# A helical minibinder against human immunoglobulin superfamily member 5

This site on the Ig-like V-type domain of human immunoglobulin superfamily member 5 poses a problem of mixed chemistry. Its strands expose methionine, valine and isoleucine side chains among serines and arginines, and the adjoining loops add further polar groups. A binder has to cover the nonpolar surface while compensating any polar group it removes from water.

Target sequence: NEVIEGPQNARVLKGSQARFNCTVSQGWKLIMWALSDMVVLSVRPMEPIITNDRFTSQRYDQGGNFTSEMIIHNVEPSDSGNIRCSLQNSRLHGSAYLTVQ

Starting binder, 84 residues: MSKKKLKRLNRKKQKKIGREVLEIFRKNRLDPGQLRQAEVLFEAMDSDEEVEYFANYVEAVAKKVPPKVARQLRRKAREIKALL

A model of the two together, with the target as the first chain:
């Protein structure tokens, strides 16, 4: 259970959506999406934990791998910062940078 | 005491404080979604990074609750961070 492919940098316009993918191997138990070192979205295999409507997720299951897509709605310039996906009990993570203009 | 033993002891203290935080959420009937997220982050408290994620989340919740509860939560988060 590791991050196979992390998110990619994005530049998006204020008020639009930003999307980031994180693909992980089988056996994962928790994916944590962090924006500027604050977890904004957690994903378990059965359900996402959404506490802020601006941060939602989609999932794509294809064979043995799982892709979590975090969607940041109505982005603001203050959302600019480091995006990180990490797995519980794994030192591997994916990182990207969001620039909102 | 070795660095590894001290870190293990501090992690146990951090988890004890974390359980107290969850009780504050429950006792004060804080938002169920916030409690669920706090529980998920608490269960993930194994590394310094994951401990920071929990403490940071508690601080974020403290900004949105009544002052008496906010002071309790901020105190607990501070205690957790002091053991890092």
């Amino acid at each position: 259970n590791e991050v196979i492919e992390g998110p990619q940098n994005a530049r998006v316009l204020k008020g639009s959506q930003a999307r980031f993918n994180c693909t992980v191997s089988q056996g994962w138990k928790l994916i944590m999406w962090a924006l500027s070192d604050m977890v904004v979205l957690s994903v378990r295999p059965m359900e996402p934990i959404i506490t802020n409507d601006r941060f939602t997720s989609q999932r794509y299951d294809q064979g043995g791998n799982f892709t979590s897509e975090m969607i940041i709605h109505n982005v603001e310039p203050s959302d600019s910062g480091n995006i990180r996906c990490s797995l519980q009990n794994s030192r591997l993570h994916g990182s990207a940078y969001l620039t909102v203009q | 005491m070795s660095k590894k033993k001290l870190k293990r002891l501090n992690r146990k203290k951090q988890k004890k404080i974390g359980r107290e935080v969850l009780e504050i959420f429950r006792k004060n009937r804080l938002d169920p979604g916030q409690l669920r997220q706090a529980e998920v982050l608490f269960e993930a408290m194994d590394s310094d990074e994951e401990v920071e994620y929990f403490a940071n989340y508690v601080e974020a919740v403290a900004k949105k609750v009544p002052p008496k509860v906010a002071r309790q939560l901020r105190r607990k988060a501070r205690e957790i961070k002091a053991l890092l």

All structures and outcomes described here are predictions from a model, and none has been tested by experiment. Each design adds one mutation to the running best and is compared with it.

## The interface faces of helices 2 and 3

The predicted effect of Y53F on binding is about neutral. In helix 3, the binder's Tyr53 rests against target Met32, Ala34 and Val39. Phenylalanine preserves that packing and also touches target Ser86, which suggests that the hydroxyl contributes little in this setting. The starting design remains the running best.

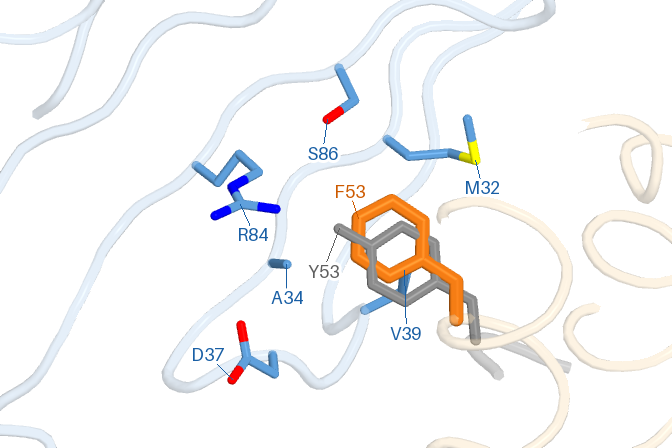
Y53F is shown near target Met32, Ala34, Val39 and Ser86, with the old side chain in gray, the new one in orange and target residues in blue. The close-ups each come from a single predicted structure, whose polar contacts are dashed; the description keeps to bonds found in a majority of the models.

When E43P is introduced, predicted binding declines. The binder's Glu43, in helix 2, forms a salt bridge with target Arg44 and a backbone hydrogen bond to target Gln88. With proline, the model cannot place the binder reliably. Proline both removes the charge and tends to disrupt a helix, and either could be responsible. Glu43 stays.

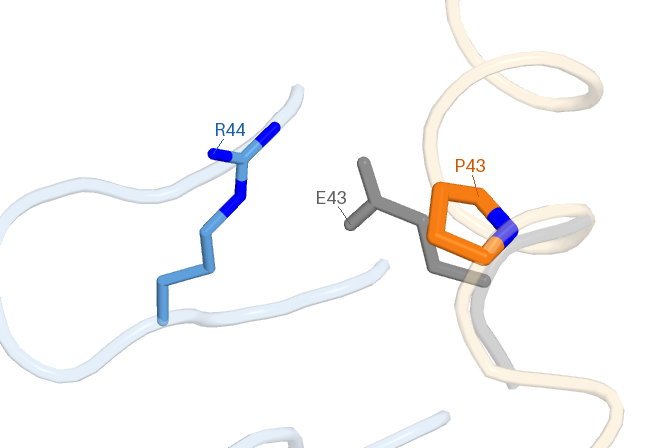
E43P is shown beside target Arg44.

The modelled interaction of the E50M variant gains strength over the running best. In helix 3, the binder's Glu50 hydrogen-bonds to the backbone of target Asn89, whereas methionine lies against target Met32. Elsewhere, binder Arg36 loses contact with target Ile49, and binder Tyr53 with target Ala34. A flexible nonpolar side chain covering an exposed methionine is plausibly worth more than the contacts given up. E50M is carried forward.

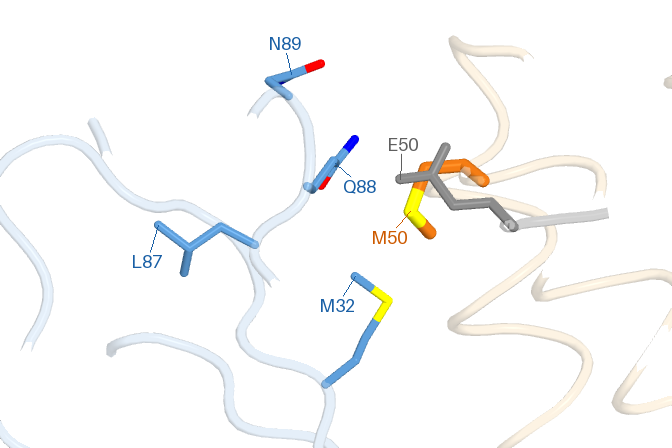
E50M is shown with target Met32, Gln88 and Asn89.

## Helix 2 and the connecting loop

Given D46T, the model expects diminished binding. The binder's Asp46 sits in the loop between helices 2 and 3 and hydrogen-bonds to target Gln88. Threonine only grazes target Gln88 and Asn89, so its hydroxyl appears to be a poor substitute for the carboxylate. Asp46 is retained.

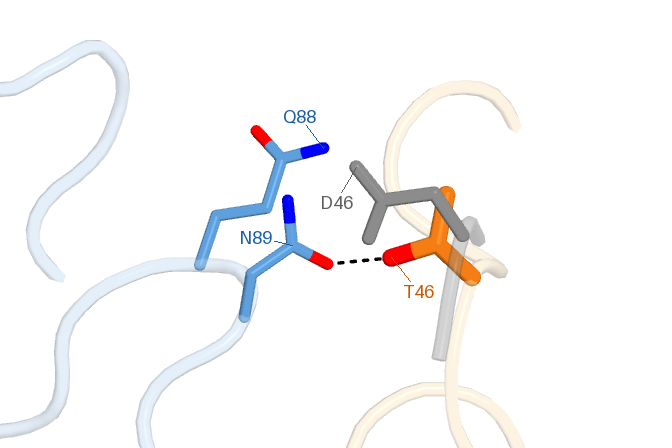
D46T is shown next to target Gln88 and Asn89.

Bearing A44G, the binder is predicted to bind far less strongly. Its Ala44, near the end of helix 2, nestles against target Gln88, and the glycine variant has no dependable bound arrangement. Removing the methyl group takes away packing and makes the backbone more flexible, and both may matter. The mutation is dropped.

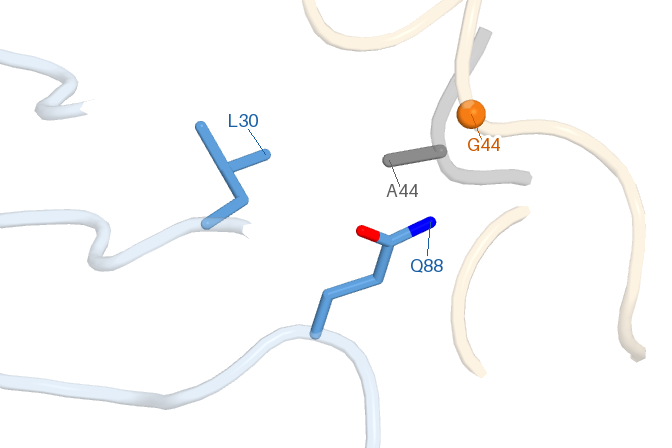
A44G is shown with target Leu30 and Gln88.

The computed complex with the R36D variant is less tight than that of the running best. The binder's Arg36, in helix 2, lies near the like charge of target Arg44. Aspartate removes that apparent repulsion and touches target Ile49, though it forms no salt bridge. These contacts do not explain the loss, and Arg36 stays.

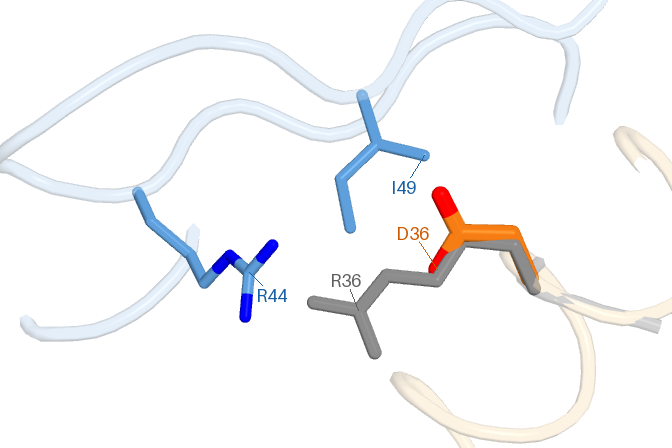
R36D is shown near target Arg44 and Ile49.

The predicted effect of A44L is strongly unfavorable. Where the binder's Ala44 fits against target Gln88, leucine leaves the model unsure how the proteins meet. Leucine is a good helix former, so excess bulk is the likelier cause. Together with the glycine result, this points to a space sized for a methyl group, and alanine is kept.

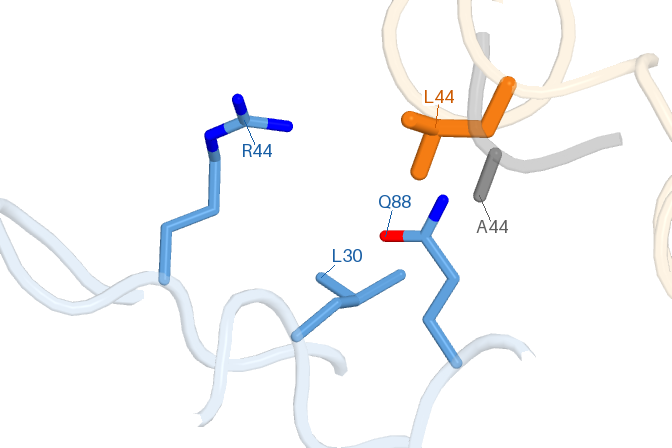
A44L is shown among target Leu30, Arg44 and Gln88.

## Helix 3 and the loop leading into it

When Y53E is introduced into the running best, predicted binding improves greatly. With Met50 now in the binder, its Tyr53 contacts target Met32, Val39 and Ser86 and hydrogen-bonds to that serine. Glutamate keeps only the methionine contact but adds a salt bridge with target Arg84, while binder Lys64 comes to rest on target Met38. Glutamate probably suits this boundary because its methylene groups can lie on nonpolar surface while its tip pairs with the arginine. Y53E joins E50M in the running best.

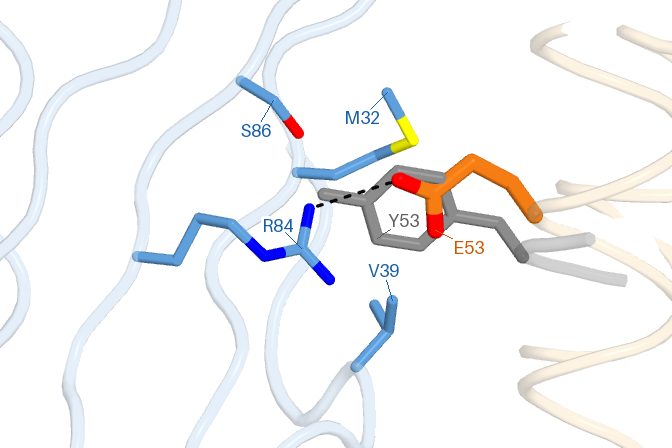
Y53E is shown with target Met32, Val39, Arg84 and Ser86.

The modelled interaction of the D46P variant loses strength against the running best. The binder's Asp46 now hydrogen-bonds to both Gln88 and Asn89 of the target. Proline makes no lasting contact, and the neighboring binder Ser47 also loses its hydrogen bond to target Asn89. As with threonine, the loss of polar bonds to this target loop is the likely cost, so aspartate stays.

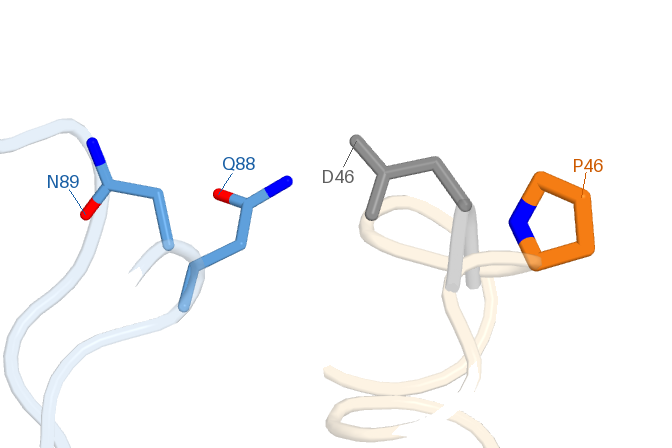
D46P is shown beside target Gln88 and Asn89.

## Helix 2 along the target surface

Given Q34Y, the model expects improved binding. At position 34 in the binder's helix 2, both glutamine and tyrosine lie against target Met38, so no new partner accounts for the gain. An aromatic ring may simply offer methionine a broader, more polarizable surface than an amide does. Q34Y is carried forward with E50M and Y53E.

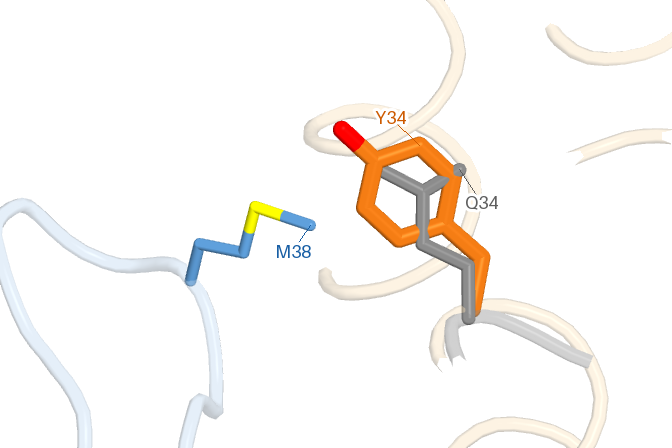
Q34Y is shown next to target Met38.

Bearing Q37K, the binder is expected to bind much less strongly. Its Gln37, in helix 2, packs against target Val39 and hydrogen-bonds to target Ser42. With lysine the binder docks differently, and the side chain meets target Met32 instead. The shift suggests that glutamine helps set the position of the helix on the strands. The running best is unchanged.

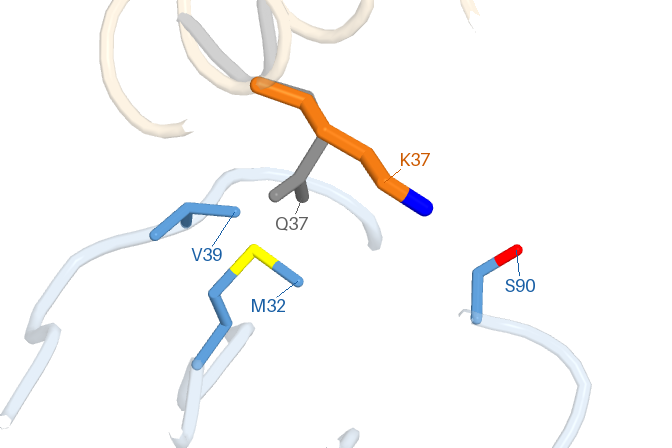
Q37K is shown with target Met32, Val39 and Ser90, the old binder laid onto the new pose.

The complex with the A44T variant is predicted to be far less tight than that of the running best. Here the binder's Ala44 both touches target Gln88 and makes a backbone hydrogen bond to it. Threonine keeps the packing without the bond, and binder Glu53 loses contact with target Met32. A branched side chain probably disturbs the close fit, in line with the narrow size preference suggested by glycine and leucine. Ala44 stays.

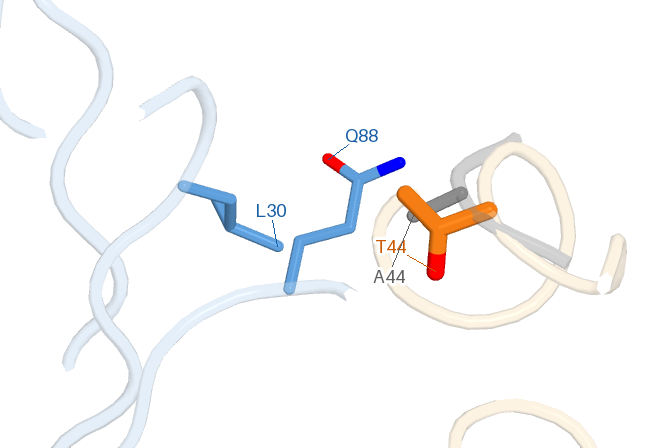
A44T is shown near target Leu30 and Gln88.

## Side chains over the target strands

The computed effect of Q37F on binding is unfavorable. Phenylalanine at binder position 37 spreads across target Val39, Val40, Leu41, Ser42, Ile49 and Thr51, but cannot make glutamine's hydrogen bond to the serine. Binder Arg36 gains contact with target Ile49 and binder Val61 with target Met38, while binder Glu53 comes away from target Met32. The wider packing apparently fails to repay what is lost, and Gln37 is kept.

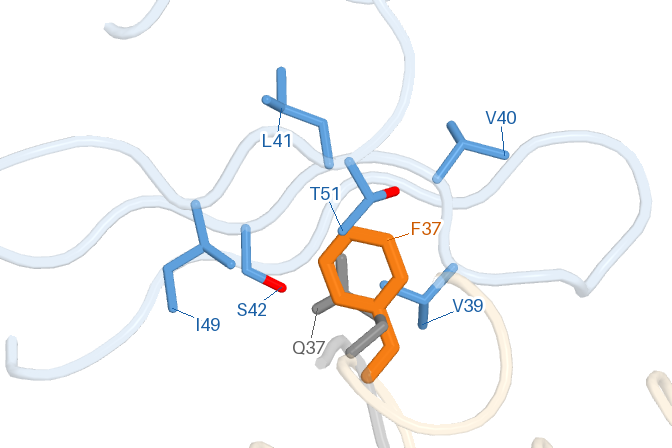
Q37F is shown among target Val39, Val40, Leu41, Ser42, Ile49 and Thr51.

When E53L is introduced, predicted binding declines. Leucine at binder position 53 still reaches target Met32, but the salt bridge with target Arg84 disappears, as does the hydrogen bond from binder Ser47 to target Asn89. Read alongside tyrosine and phenylalanine, this suggests that the negative charge is what sets glutamate apart. Glu53 is retained.

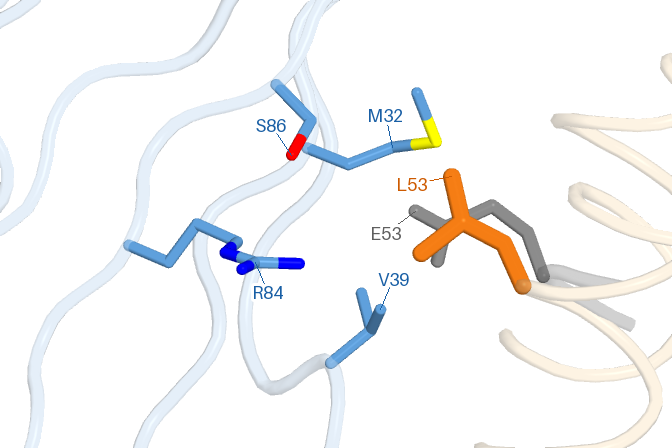
E53L is shown with target Met32, Val39, Arg84 and Ser86.

The modelled interaction of the V40I variant is weaker than that of the running best. The binder's Val40, in helix 2, sits against target Leu30 and Ile49. Isoleucine keeps the leucine contact but exchanges target Ile49 for Ser42. Trading a nonpolar partner for a polar one may explain why so conservative a change carries a cost. Valine stays.

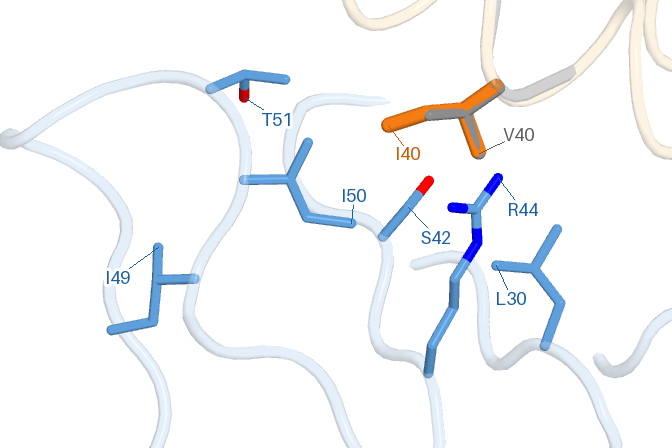
V40I is shown near target Leu30, Ser42 and Ile49.

Given Q37V, the model expects greatly diminished binding. Valine at binder position 37 maintains contact with target Val39 but offers no hydrogen bond to target Ser42. Lysine, phenylalanine and valine all lose that bond, making it the likeliest common cause, and phenylalanine's extra packing may be why it suffers least. The mutation is not kept.

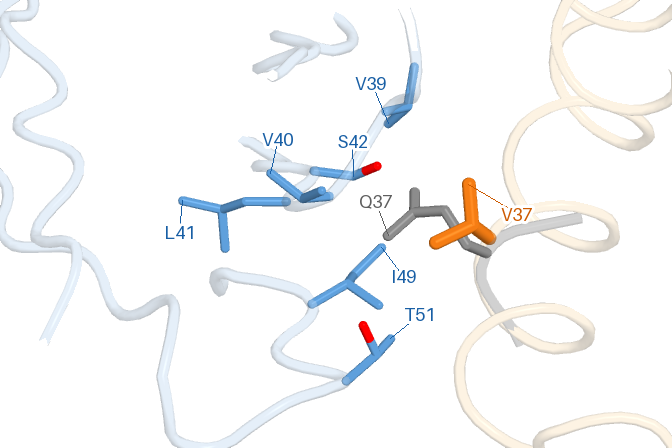
Q37V is shown with target Val39, Ser42 and Ile49.

## The assembled interface

The best design overall is Q34Y/E50M/Y53E. It is predicted to bind far better than the starting design, and its interface is modelled with confidence.

Final sequence: MSKKKLKRLNRKKQKKIGREVLEIFRKNRLDPGYLRQAEVLFEAMDSDEMVEEFANYVEAVAKKVPPKVARQLRRKAREIKALL

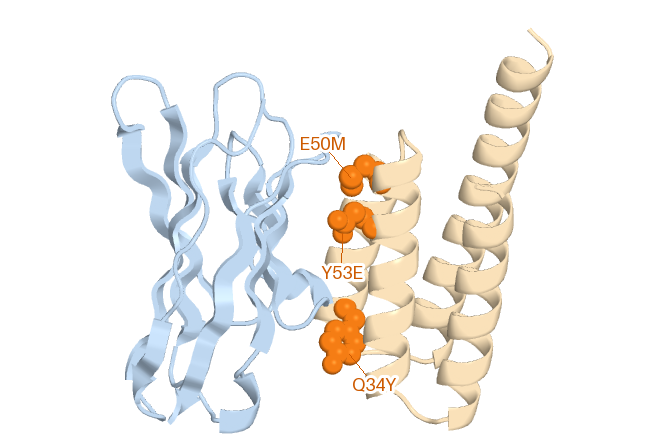
The whole final complex is shown with the target in pale blue, the binder in pale orange and the Q34Y/E50M/Y53E side chains as orange spheres.

The predictions favor a binder that covers the target's exposed methionines and pairs with the polar groups around them. That means methionine at binder position 50 against target Met32, tyrosine at position 34 against target Met38 and, for the largest gain, glutamate at position 53 to reach target Arg84. Binder Leu41, Tyr57, Ala60 and Lys64 add packing on those methionines, and binder Glu49 pairs with target Arg91, although no mutation tests their contributions.

Along helix 2 and the following loop, the model prefers binder Gln37 for its hydrogen bond to target Ser42, and binder Val40 for its fit against target Leu30 and Ile49. It also favors binder Glu43 opposite target Arg44, the small binder Ala44 against target Gln88, and binder Asp46 bonded to target Gln88 and Asn89.

The changes to avoid most, by prediction, are shrinking or enlarging the binder's Ala44 and replacing its Gln37 with lysine or valine. Proline at binder position 43 or 46, threonine at 46, isoleucine at 40, aspartate at 36, phenylalanine at 37 and leucine at 53 are also disfavored. On this surface, broader contact does not by itself improve predicted binding, particularly when it displaces a well-placed hydrogen bond.